# Substitutions in a nanobody against an AbiEi antitoxin domain protein

The target is the transcriptional regulator AbiEi antitoxin N-terminal domain-containing protein from Marinomonas.

Target sequence: MSEDLLKTFGCVPIQHSSLLAVLHDYKTPNDKIHRWLQQGCLLQVKRGLYVVSPQMSGELWSLPLVANVLYGPSYVSLDYALFYHGLIPEGVVEISSVTTRRSKFYKSDVGRFSYTHLPLPYYSLGIIQVKPAENVSYLMASREKALCDSLLLARNLRVYSVKGLESYLQQDLRLDFYELAQFDIALVKKLAESGTKAALLGLLVTLLESLSC

Starting nanobody, numbered sequentially rather than by an antibody scheme: QVQLQESGGGLVQAGESLRLSCAASGGTVSSGTMGWFRQAPGKEREFVASISAGGNTRYAMDFVKGRFTISRDNSKNTLYLQMNSLKPEDTAVYYCAATSDPYGLESPSNYWYWGQGTQVTVSS

Structure prediction before any mutation:
């Protein structure tokens, strides 16, 4: 019976208030939640936010959806989004996001989540909605935005030429250059105009124009 | 509980093609990465291909990519492996797998759900 209640949440993150609503008939609902946590049926992402374990739900989590709910406003970007879009060969353990708020990091049993600040108006451009299932929808950087975010946030990047940028993308990021030919160059131009590293993103525009010929 | 079931294996002659399918039931896998692995007798399970939730593909080696194509149909909750120009060396049990992990996708240990496998035998 109580296990059936947890299964109804499936693979989506659960606010504490939602658990309390489902447990409205229990005299001590927080004790029930504690027992679920102790039994491993429920996993805590942060105080007040949970997911049902895969063993209980029989479904895969959506880590990007967890990231969106954990700390917002935010969108998944950087290495995670580059991997998701197939631009780099291997993902990392950390689910990386960009936010307009203060940068932050969460370590939990579900995963490691990072949030790095980027300002408006640059922030709002190039965000897409991804809907891989009926009940799963989240915000992620487009492939163009994920690369631009990564370039803006790269520490001590010293690139002054298209050739230098090409070398960085190939050697340091190990980017799949065949995917770059499909980039929306107009979007990258808008991003370059709204960011602080306009010269660097301008080099990216030039590189992309040479690939799309 | 997510359950994966492969089909489409069998006996074929070298140079022929097969299409493997993997149907998912008892849960949704569309949010995760799916992959194909294979295991020849007396050998360890080895990576063949993966496809992310976003549709991006990865192959074990360039010559496998040139002969094998992974795809998925989320409306049918099904994963496919098109295998062309088959060689006797491709003889193995082929396994379907699924995970939410974003890394280590060539390692069997990072996959959470597995099918039972389907035998592919390529005769010379």
């Amino acid at each position: 019976m109580s296990e059936d209640l947890l299964k109804t949440f499936g693979c989506v993150p659960i606010q504490h208030s939602s658990l309390l609503a489902v447990l409205h008939d229990y005299k001590t609902p927080n004790d029930k939640i504690h027992r679920w946590l102790q039994q491993g049926c429920l996993l805590q992402v942060k105080r007040g936010l949970y997911v049902v374990s895969p063993q209980m739900s029989g479904e895969l989590w959506s880590l990007p959806l967890v990231a969106n709910v954990l700390y917002g406003p935010s969108y998944v970007s950087l290495d995670y989004a580059l991997f998701y879009h197939g631009l780099i060969p291997e993902g990392v353990v950390e689910i990386s996001s960009v936010t307009t708020r203060r940068s932050k990091f969460y370590k939990s049993d579900v995963g490691r989540f990072s949030y790095t600040h980027l300002p408006l108006p640059y922030y709002s451009l190039g965000i897409i909605q991804v809907k891989p299932a009926e009940n799963v929808s989240y915000l992620m950087a487009s492939r163009e935005k994920a690369l631009c975010d990564s370039l803006l946030l790269a520490r001590n990047l010293r690139v002054y030429s298209v050739k230098g940028l090409e070398s960085y993308l190939q050697q340091d990021l190990r980017l799949d250059f065949y995917e770059l030919a499909q980039f929306d160059i107009a979007l990258v131009k808008k991003l370059a105009e709204s960011g602080t590293k306009a010269a660097l993103l301008g080099l990216l525009v030039t590189l992309l124009e040479s690939l799309s010929c | 509980q997510v359950q994966l079931q492969e089909s489409g294996g069998g006996l074929v002659q070298a140079g022929e093609s097969l299409r493997l399918s993997c149907a998912a039931s008892g849960g949704t896998v569309s949010s995760g990465t799916m992959g194909w692995f294979r295991q020849a007798p007396g050998k360890e399970r080895e990576f063949v291909a993966s496809i992310s939730a976003g549709g991006n593909t990865r192959y074990a080696m360039d010559f496998v990519k040139g002969r094998f194509t992974i795809s998925r149909d989320n409306s049918k909750n099904t994963l496919y492996l098109q295998m062309n120009s088959l060689k006797p060396e491709d003889t193995a049990v082929y396994y379907c797998a699924a995970t939410s992990d974003p890394y280590g996708l060539e390692s069997p240990s990072n996959y959470w759900y597995w099918g039972q496998g389907t035998q592919v035998t390529v005769s010379s």

All structures and outcomes here are computed predictions, not laboratory measurements.

## Step 1: G to N at position 55

G55, in the binder's CDR2, makes no steady contact with the target. In comparison to the starting design, the binder carrying N55 shows a gain in predicted affinity and becomes the working design.

N55 makes no steady contact either, but binder V2 and Y113 now rest against target G58, and binder P102 against target F83. Any benefit is probably indirect.

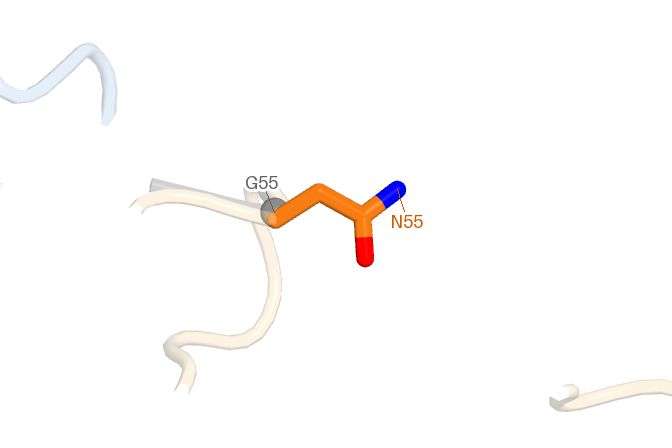
G to N at position 55, with the old side chain gray and the new one orange; target residues, blue in other close-ups, are too distant to appear. The close-ups each come from a single predicted structure, whose polar contacts are dashed; some don't hold up in repeat predictions, and the text doesn't count them.

## Step 2: S to T at position 100

S100, in CDR3, hydrogen-bonds to the backbone of target W61. Following this substitution, the complex is predicted to be far less stable, so serine stays.

The variant cannot be placed reliably on the target. Threonine retains a hydroxyl, which suggests that its extra methyl group does not fit.

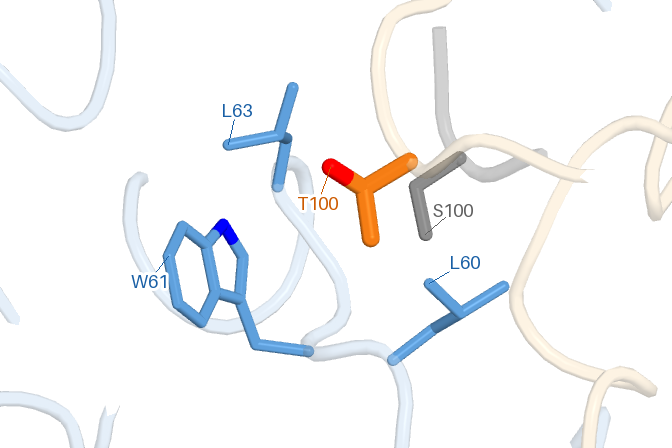
S to T at position 100, with target L60, W61 and L63.

## Step 3: S to D at position 100

The same serine, bonded to target W61, now becomes aspartate. In silico, this should lower affinity sharply, and the working design is unchanged.

No dependable binding mode emerges. Aspartate adds charge and cannot donate a hydrogen bond as serine can. Like threonine it is also larger, so limited space could explain both results.

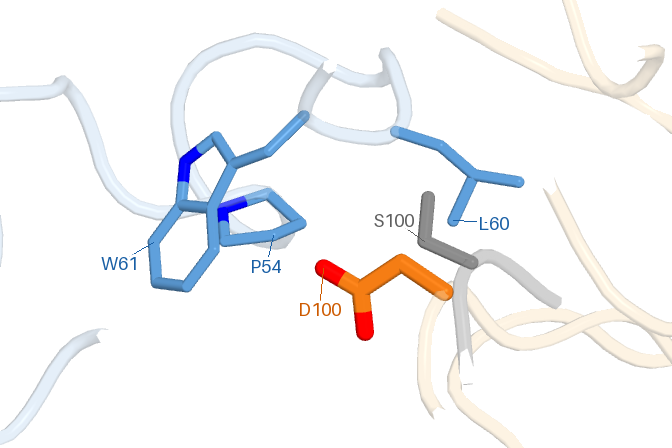
S to D at position 100, with target P54, L60 and W61.

## Step 4: G to R at position 27, T to Y at 28, Y to A at 113

In CDR1, G27 grazes target E59, and T28 grazes E59 and L60. Y113, in CDR3, hydrogen-bonds to the backbone of target P54 and E59 and lies against G58 and L60. With these substitutions in place, the binder is predicted to underperform the working design badly, and none is kept.

The modelled complex is too uncertain to interpret. Losing the well-connected tyrosine is a plausible cause, but so is the added bulk in CDR1.

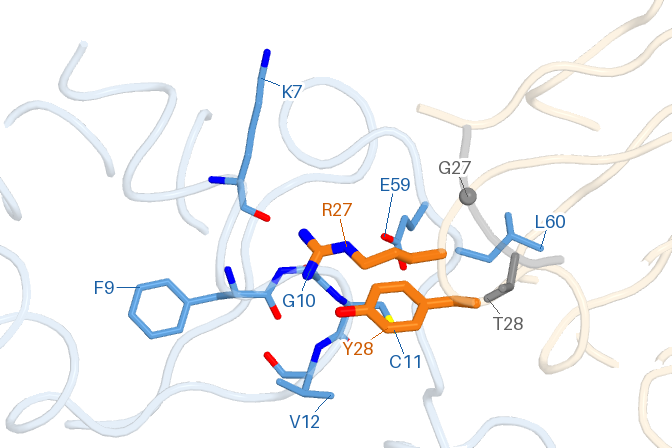
G to R at position 27 and T to Y at 28, overlaid on the earlier pose, with target residues including C11, E59 and L60.

## Step 5: G to W at position 54

G54, in CDR2, lightly touches target Y84. Compared with the working design, the binder carrying W54 shows a large loss of predicted affinity, so glycine stays.

The prediction settles on no clear arrangement. There may be no room for an indole, or the loop may need backbone angles that favor glycine.

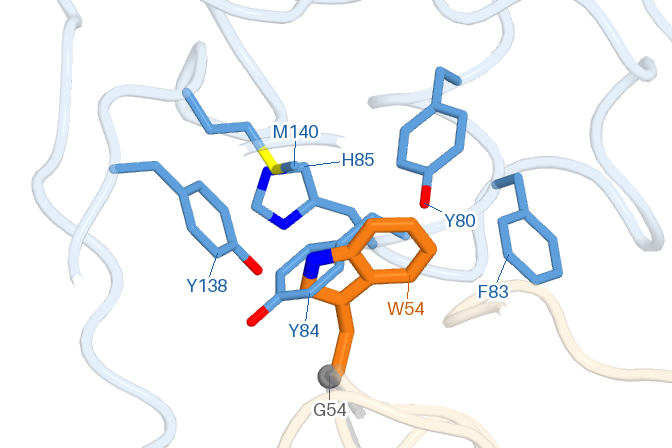
G to W at position 54, overlaid on the earlier pose, with target residues including Y80, F83 and Y84.

## Step 6: R to L at position 58, S to F at 100, P to R at 102

R58, in CDR2, hydrogen-bonds to the backbone of target P89 and forms a salt bridge with E90. In CDR3, S100 bonds to target W61, while P102 sits against target Y80 and F83 and shares a backbone hydrogen bond with G91. Following these substitutions, the modelled complex is much less stable, and they are discarded.

The new contacts cannot be read with confidence. Phenylalanine at the sensitive position 100 is a suspect, although all three changes could disrupt existing interactions.

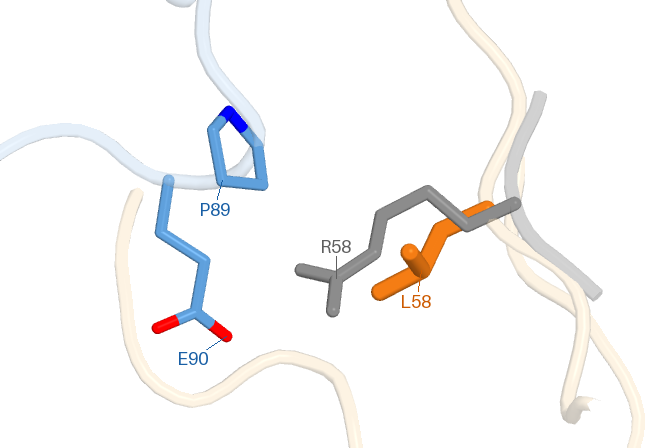
R to L at position 58, overlaid on the earlier pose, with target P89 and E90.

## Step 7: P to A at position 102

Binder P102, which contacts target Y80, F83 and G91, now changes alone. In silico, alanine here should raise affinity, and it joins the working design.

A102 keeps both aromatic contacts, and its backbone hydrogen bond goes to target V92 instead of G91. Binder S100 also gains packing against target W61. Unlike proline, alanine has a backbone NH and no constraining ring, which may let the loop settle more comfortably.

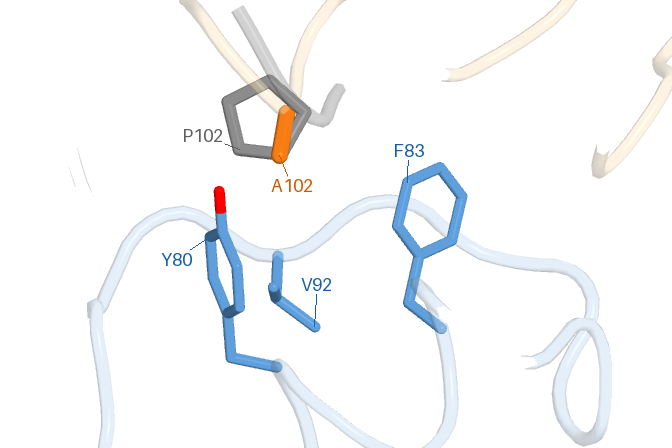
P to A at position 102, with target Y80, F83 and V92.

## Step 8: A to N at position 53, R to I at 58, Y to Q at 103

In CDR2, A53 lies against target Y84 and R58 bonds to the backbone of target P89. Y103, in CDR3, covers target V92 and V93. With these substitutions in place, the binder is expected to underperform the working design, which is retained.

N53 still meets target Y84, but I58 only brushes target P89, and Q103 keeps just target V93. Binder A102 also loses its contact with target F83. The missing hydrogen bond and reduced nonpolar packing may both contribute.

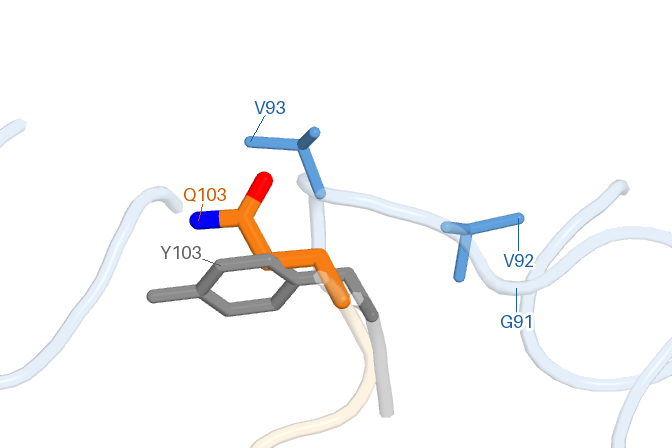
Y to Q at position 103, with target G91, V92 and V93.

## Step 9: G to M at position 54

Binder G54, in glancing contact with target Y84, now receives a flexible side chain. Relative to the working design, the binder carrying M54 shows a steep loss of computed affinity and is set aside.

As with tryptophan, no trustworthy complex results. A need for glycine's small size or backbone freedom would fit both cases.

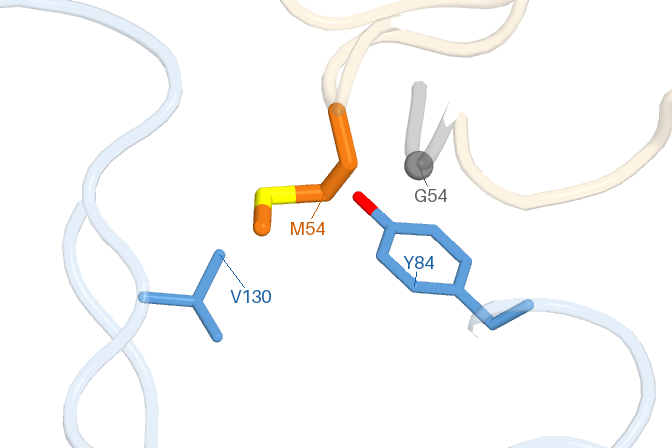
G to M at position 54, with target Y84 and V130.

## Step 10: D to Y at position 101

D101, in CDR3, has no consistent partner on the target. Following the change to tyrosine, the complex is predicted to be more stable, and Y101 is carried forward.

The new residue only just reaches target L63, a contact too slight to explain much. Removing a charge near a nonpolar surface may help.

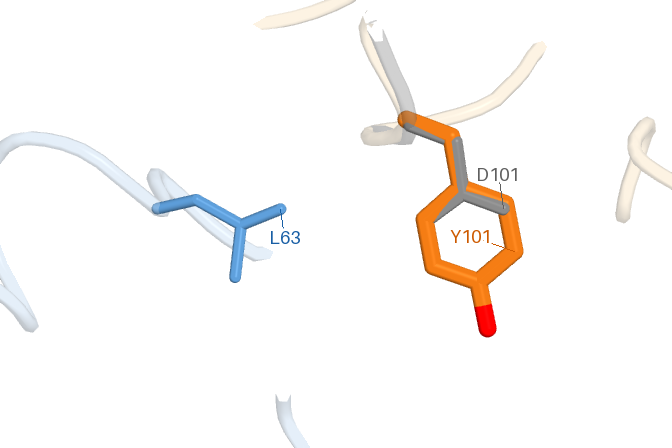
D to Y at position 101, with target L63.

## Step 11: S to K at position 100, L to I at 105, Y to H at 113

All three lie in CDR3. S100 bonds to and rests against target W61, L105 skims target F83, and Y113 engages target P54, G58, E59 and L60. In silico, these substitutions should greatly lower affinity, and none is adopted.

The binder's placement becomes uncertain. Lysine probably crowds position 100, but its effect cannot be separated from those of the other two.

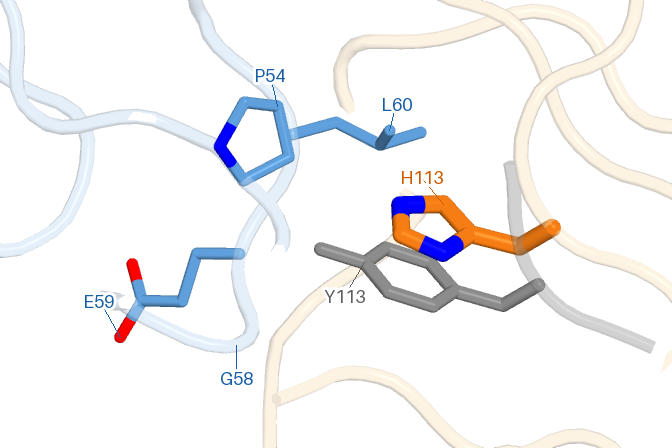
Y to H at position 113, with target P54, G58, E59 and L60.

## Step 12: A to L at position 53, R to N at 58, S to Y at 100

Binder A53 lightly touches target Y84, while binder R58 and S100 bond to the target backbone at P89 and W61, respectively. With these substitutions in place, the binder is predicted to fall far short of the working design and is dropped.

No convincing arrangement is found. The result again fits a size limit at position 100, although either CDR2 change could add to the loss.

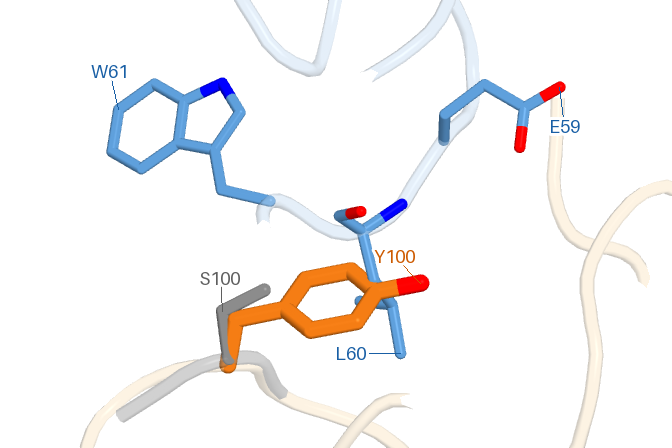
S to Y at position 100, overlaid on the earlier pose, with target E59, L60 and W61.

## Step 13: S to N at position 31, M to L at 34, S to G at 52

In CDR1, S31 lies against target S62, and M34 has no steady target contact. S52, in CDR2, rests on target F83. In comparison to the working design, the binder carrying all three shows a gain in predicted affinity, and they are kept.

N31 hydrogen-bonds to the backbone of target L60, while L34 and G52 make no steady contact. Binder R58 gains packing on target F83, and binder N56 trades target G86 for Y84. Asparagine's longer reach or a resettled CDR2 could be responsible, so no single substitution earns the credit.

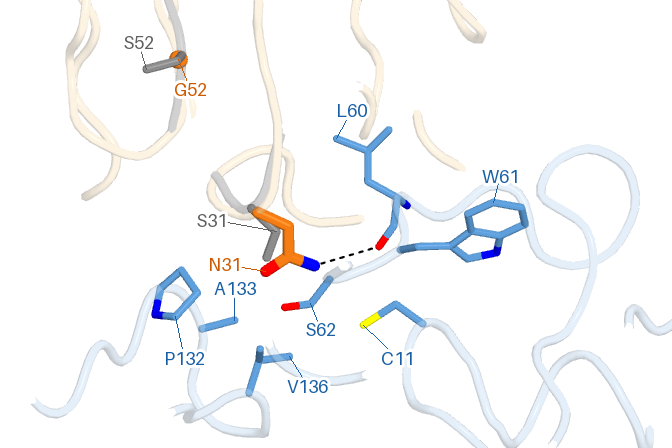
S to N at position 31 and S to G at 52, with target residues including L60, W61 and S62.

## Step 14: T to S at position 28

T28, in CDR1, makes faint contacts with target E59, L60 and A133. Following this substitution, the modelled complex is about equally stable, and threonine stays.

S28 brushes only target L60, suggesting that the lost methyl group contributes little.

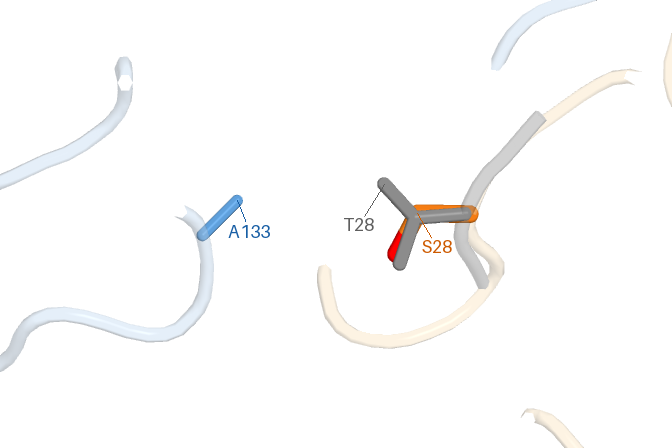
T to S at position 28, with target A133.

## Step 15: T to Y at position 99

T99, in CDR3, grazes target L60. In silico, tyrosine here should lower affinity severely, so the working design stands.

No reliable structure shows why. The ring may collide with the target or distort the loop beside binder S100.

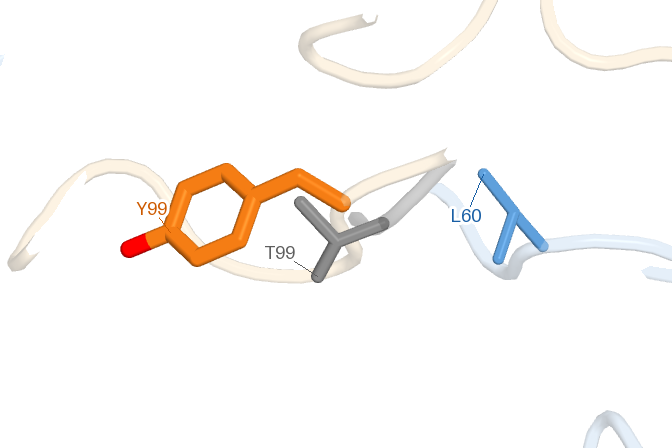
T to Y at position 99, with target L60.

## The resulting design

The best design carries N31, L34, G52, N55, Y101 and A102, and is predicted to bind far better than the starting nanobody.

Final sequence: QVQLQESGGGLVQAGESLRLSCAASGGTVSNGTLGWFRQAPGKEREFVASIGAGNNTRYAMDFVKGRFTISRDNSKNTLYLQMNSLKPEDTAVYYCAATSYAYGLESPSNYWYWGQGTQVTVSS

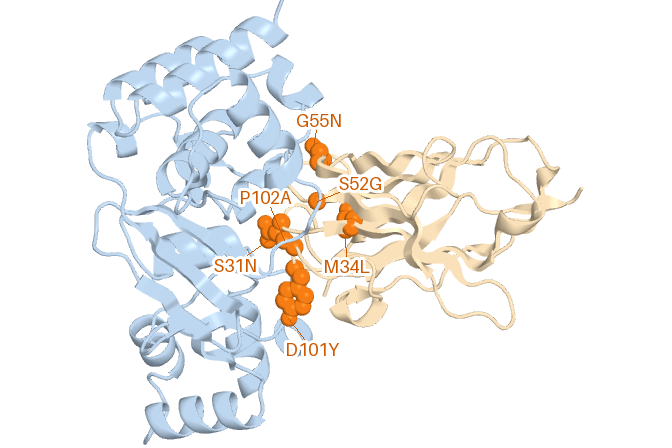
The whole final complex, with the target pale blue, the binder pale orange and the side chains that differ from the start as orange spheres.

## What this target wants from a binder

The predictions favor hydrogen bonds to the target's backbone, surrounded by nonpolar packing. Binder N31, S100 and Y113 bond to target L60, W61 and P54/E59, respectively, while binder V29 and W112 help enclose target L60. On a second patch, a small A102 meets target Y80 and F83, an aromatic Y103 covers target V92 and V93, and a long, polar R58 reaches the backbone of target P89.

They also favor serine at binder position 100, glycine at 54, asparagine over glycine at 55, and tyrosine over aspartate at 101. The case for keeping R58, Y103 and Y113 is less direct, because these change only in combinations. The clearest thing to avoid is added bulk at binder positions 54, 99 and 100: even a residue that scarcely contacts the target may have no room to grow.